Q: How does a nanobody grip a surface where lysines and arginines lie among aromatic and aliphatic side chains, so that covering the greasy parts also means accommodating charge? The target is a lumazine-binding protein from Flavobacteriaceae.

Target sequence: MYRFKFTLFIALFLSISLMSQNEENEVVEITKTVQNYYDGYIYRDISKLNKAFDTVHGTMKVPIKQNNNITGYKNVYFKDILPIWGNRKKLENRILENCALTILNIDIVDATIASSKISMKVEDITYIDILSLEKINNSWRITNKIYVTRN

Starting nanobody: QVQLQESGGGLVQAGGSLRLSCTTSGRLSGIYVLSWFRQAPGEEREFVGAIYRSSGNTYYADSVKGRFTISRDNAKNTFYLQMNSLKTEDTAVYYCAAEAFDMDTDEEWGSIYWGQGTQVTVSS

A: It approaches the target's helices and strands mainly through CDR3. Every structure and outcome here is a computational prediction, with no binding measurements behind it. Numbering runs sequentially along each chain, without an antibody scheme.

Q: With the starting nanobody as the current lead, what do N57R, D106Y and E108I do?

A: N57 grazes target K79. In CDR3, D106 forms salt bridges with target R44 and R88, while E108 lies against target Y41, W85 and Y127 and pairs with K145. The predicted effect is strongly negative. No reliable pose emerges, plausibly because both acids are gone.

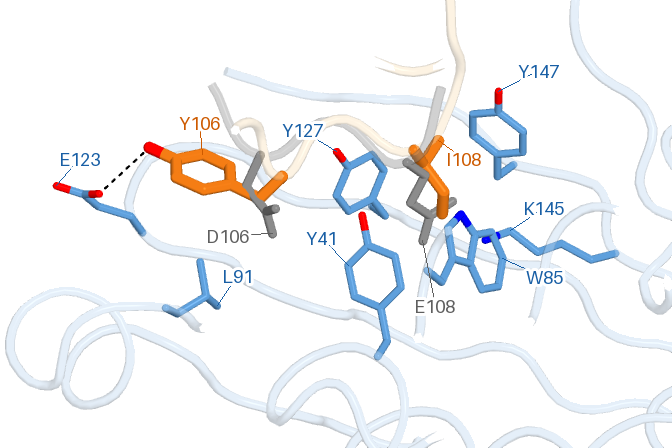
E108I and D106Y near target Y41, W85 and Y127, with old side chains gray, new ones orange and target residues blue. In every panel, a dashed line is a polar contact in that particular model; some don't hold up in repeat predictions, and the text doesn't count them.

Q: What about V33K, F101D and W109L?

A: V33 brushes target K74, F101 rests on target I84, and W109 skims target V62 and Y147. Together they have a large negative predicted effect, and placement becomes uncertain. Lysine beside lysine, or aspartate against hydrocarbon, could be responsible.

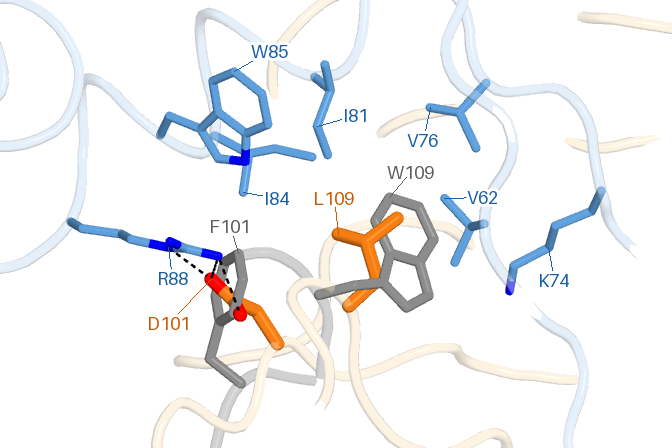
W109L and F101D near target V62, V76 and I84.

Q: And F101I alone?

A: This replaces the CDR3 ring resting on target I84. The prediction is negative, with no dependable pose. A shorter, branched side chain probably covers that helix less well.

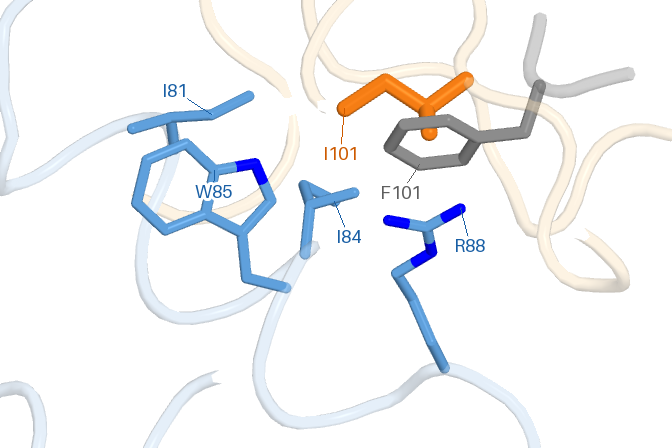
F101I beside target I81, I84 and W85.

Q: How do Y52S, D106E and E108S fare?

A: Y52, in CDR2, leans on target D80, and the two acids pair with target R44, R88 and K145. The predicted effect is sharply negative. The complex is unresolved, perhaps because serines replace neither a ring nor a charge.

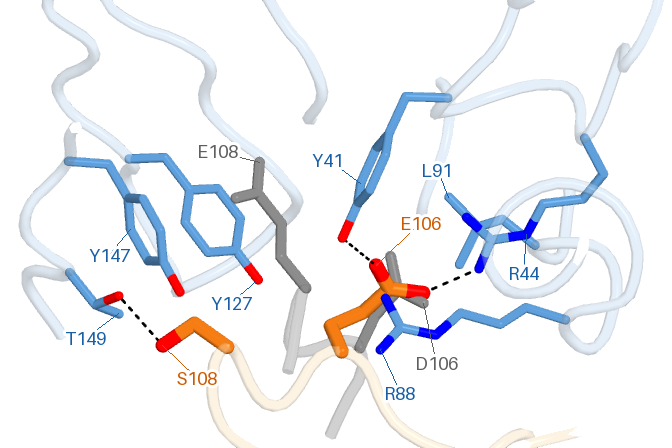
D106E and E108S near target Y41, R44 and R88.

Q: What does N57Y do?

A: N57 sits in CDR2, just reaching target K79. The predicted effect is neutral. Tyrosine meets target Y77 and binder Y59 gains a hydrogen bond to target K74, but these contacts bring no evident advantage, and the substitution is dropped.

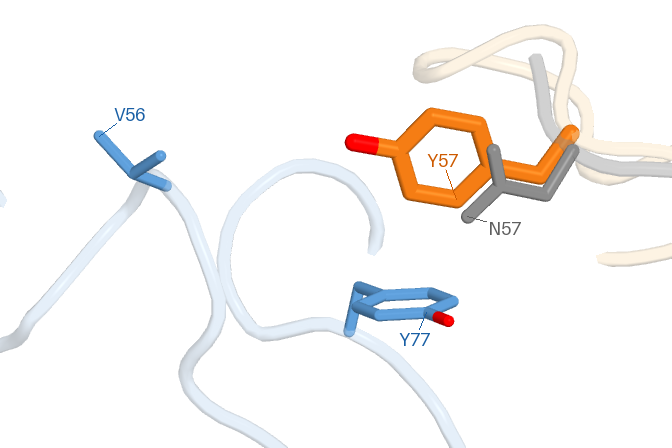
N57Y near target V56 and Y77, with the old binder laid onto the new pose.

Q: And S55T, Y59L and E108K?

A: S55 hydrogen-bonds to target D80, Y59 grazes target Y77, and E108 pairs with target K145. The prediction is heavily negative, without a trustworthy pose. Charge reversal beside a lysine is a likely contributor, though it is not isolated.

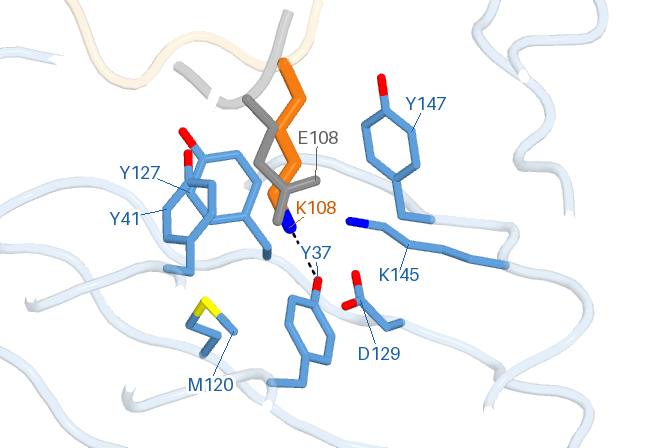
E108K near target Y41, Y127 and K145.

Q: What happens with Y32D?

A: This CDR1 tyrosine lies on target I84. The predicted effect is negative. Aspartate finds no steady partner and the nanobody shifts: binder W109 reaches target Y127, but F101 loses target I84 and D106 loses target R44. The ring may help set the binding orientation.

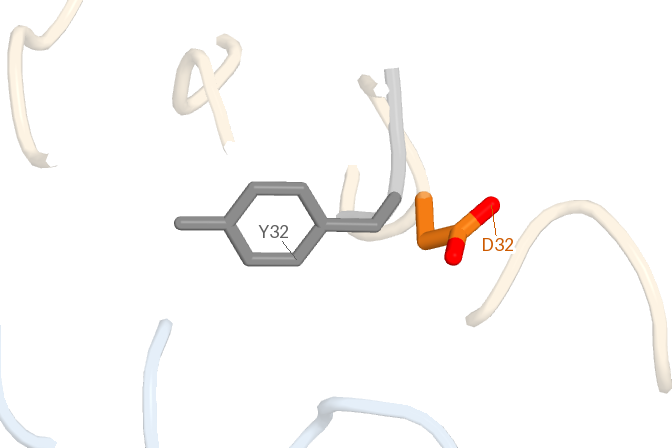
Y32D, with the old binder laid onto the new pose.

Q: And V33E?

A: V33, also in CDR1, makes only glancing contact with target K74. Here the predicted effect is positive. Glutamate forms a salt bridge with that lysine, and binder Y59 adds a hydrogen bond to it. Complementary charge probably explains the gain, and this variant becomes the current lead.

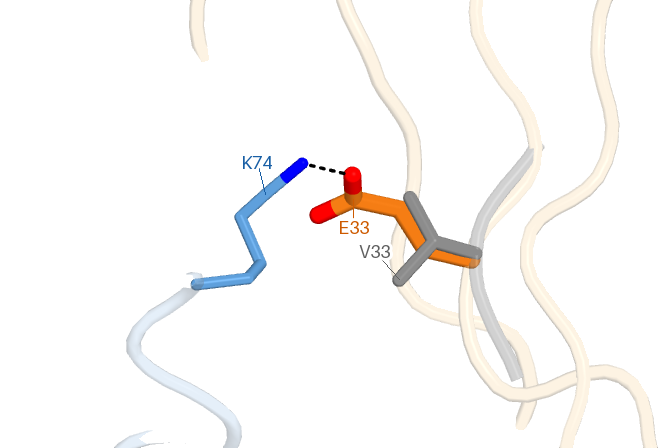
V33E beside target K74, with the old binder laid onto the new pose.

Q: What about G30W, E108W and S111H?

A: G30 and S111 lightly touch target I84 and K65, respectively. In the current lead, E108 hydrogen-bonds to target Y41 and W85 and pairs with R88. The predicted effect is strongly negative. No convincing pose remains, possibly because tryptophan crowds the aromatic pocket and removes its acid.

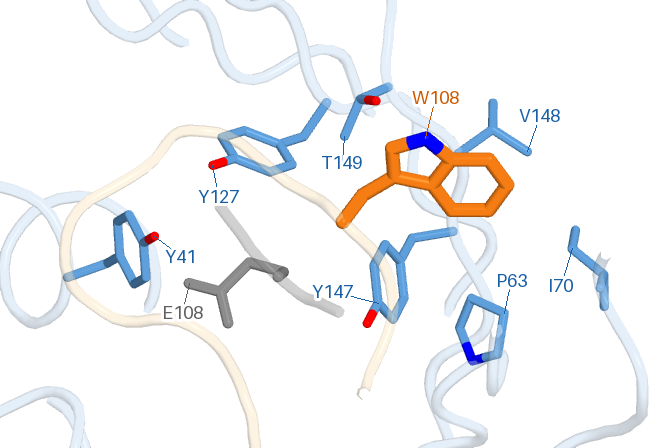
E108W near target Y41, Y127 and Y147.

Q: And E108D?

A: E108 makes those polar bonds while nestled among target Y41, W85, Y127 and Y147. The prediction is positive, so D108 joins E33 in the current lead. Aspartate keeps these contacts and adds a backbone hydrogen bond to target Y127. Binder F101 reaches target M60, and E107 trades its bond to target R88 for contact with I125. The shorter acid may reseat this loop.

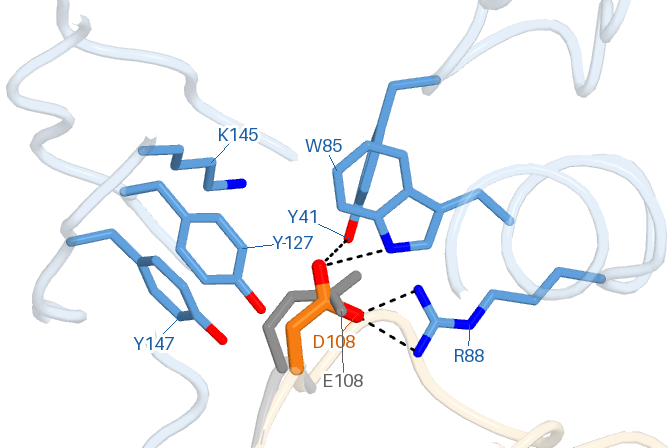
E108D among target Y41, W85, R88 and Y127.

Q: How about Y52D, T105I and G110Q?

A: Y52 covers target V76, Y77 and D80. T105 has a backbone hydrogen bond to target R88, and G110 pairs with the backbone of target P63 and K65. A large negative effect is predicted, with no settled pose. Repulsion between the new aspartate and target D80 is one possible cause.

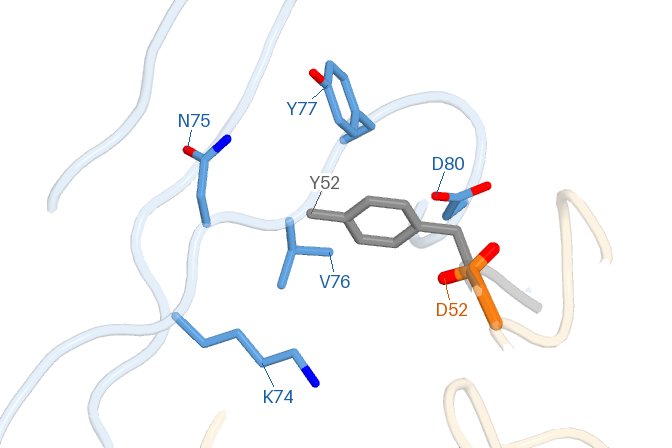
Y52D near target V76, Y77 and D80.

Q: What about D108E, W109I and G110L?

A: D108 occupies the aromatic pocket, W109 lies on target P63 and K65, and G110 bonds to their backbone. The predicted effect is positive, making this the current lead. E108 and I109 keep similar contacts, while L110 retains the backbone bonds and adds packing against target V62, I64 and K74. Binder Y32 gains contacts as Y52 loses some. Leucine covering the hydrophobic strand is a plausible explanation, but no substitution can be credited alone.

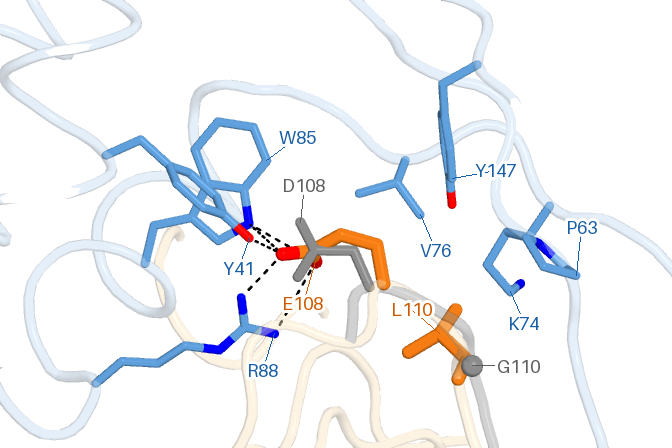
D108E and G110L near target Y41, W85, P63 and K74.

Q: What does L110V do?

A: L110 spans target V62, I64 and K74. The prediction comes out negative. Valine keeps only target V62, the backbone pairing at this position disappears, and binder S111 and I112 lose packing. It probably lacks the reach.

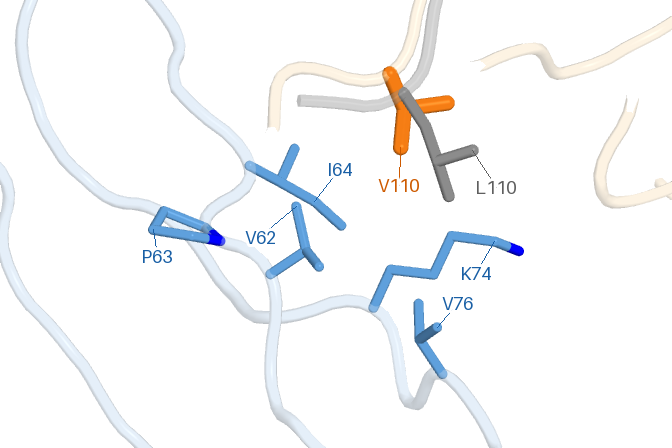
L110V near target V62, I64 and K74.

Q: And Y32E, D106S and L110F?

A: Y32 now touches target K74, V76, D80 and I84, D106 pairs with target R44, and L110 covers the strand. The predicted effect is severely negative. The pose moves, E32 has no stable contact, and S106 keeps only a backbone bond to target Y127. F110 preserves leucine's contacts and adds target V76, so the other two substitutions seem likelier causes.

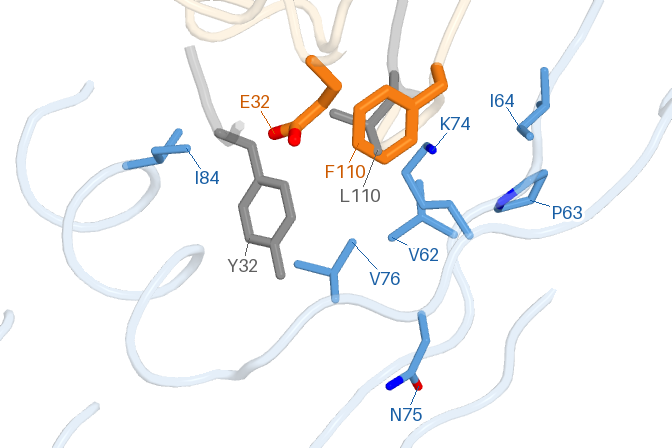
L110F and Y32E near target V62, K74, V76 and I84.

Q: What about D106E by itself?

A: Besides pairing with target R44, D106 contacts target Y41, V122 and Y127. The predicted effect is essentially neutral, and the current lead stands. Glutamate keeps the salt bridge, though binder D102 and M103 lose backbone bonds. Charge may matter more than length here.

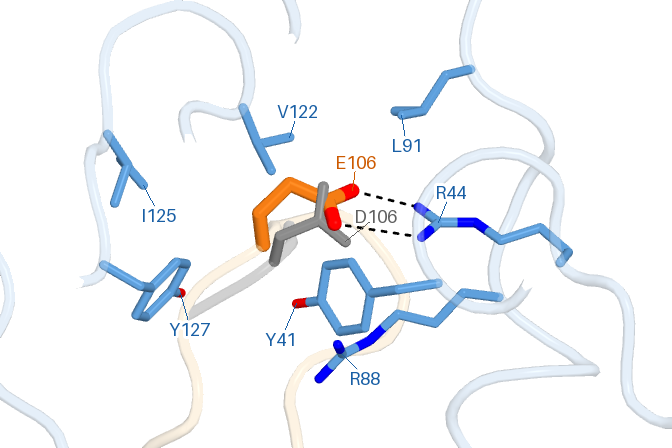
D106E near target R44, V122 and Y127.

Q: And I112L?

A: I112, late in CDR3, rests against target I64 and Q66 and bonds to the backbone of K65. The prediction is neutral, so isoleucine stays. Leucine loses the packing but keeps the backbone bond, which may be what counts.

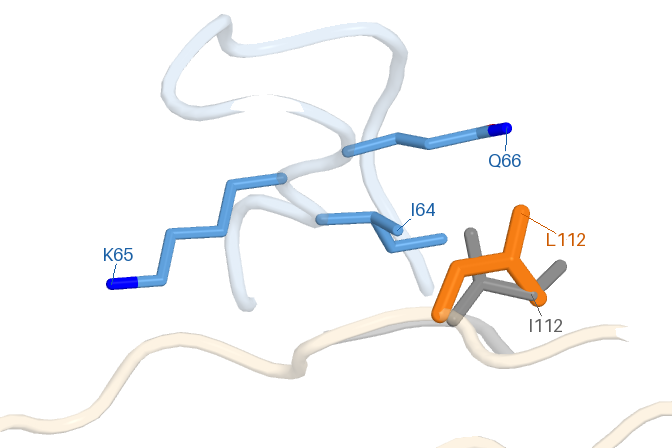
I112L beside target I64, K65 and Q66.

Q: Which variant ranks highest overall?

A: The one carrying V33E, W109I and G110L, with position 108 back at glutamate. Relative to the start, the predicted effect is strongly positive, and the interface is modelled with confidence.

Its sequence: QVQLQESGGGLVQAGGSLRLSCTTSGRLSGIYELSWFRQAPGEEREFVGAIYRSSGNTYYADSVKGRFTISRDNAKNTFYLQMNSLKTEDTAVYYCAAEAFDMDTDEEILSIYWGQGTQVTVSS

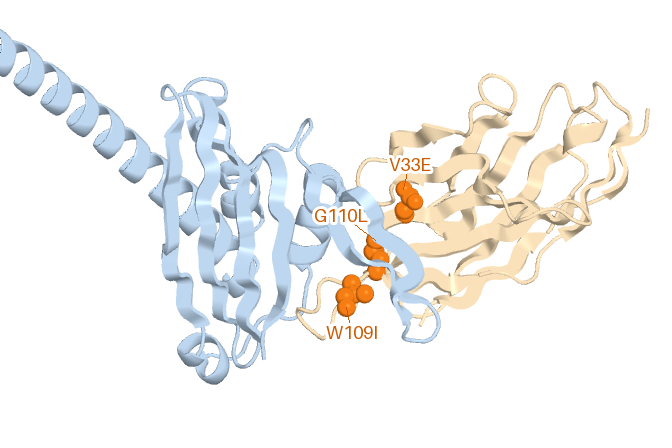
The whole final complex, with the target pale blue, the binder pale orange and side chains that differ from the start as orange spheres.

Q: So what does this target want from a binder?

A: The predictions favor acids facing its basic residues: E33 and E99 at target K74, either acid at 106 for target R44, and an acid at 108 for target Y41, W85 and R88. Aspartate ranks higher at 108 in the direct comparison, although the top variant has glutamate.

They also favor rings at binder 32 and 101 over target V76 and I84, and leucine at 110 over target V62 and I64, with backbone pairing along that strand. They disfavor an acid at 32, isoleucine at 101 and valine at 110. Removing the acids at 106 and 108 or the ring at 52 also looks costly, though that evidence comes only from combined substitutions.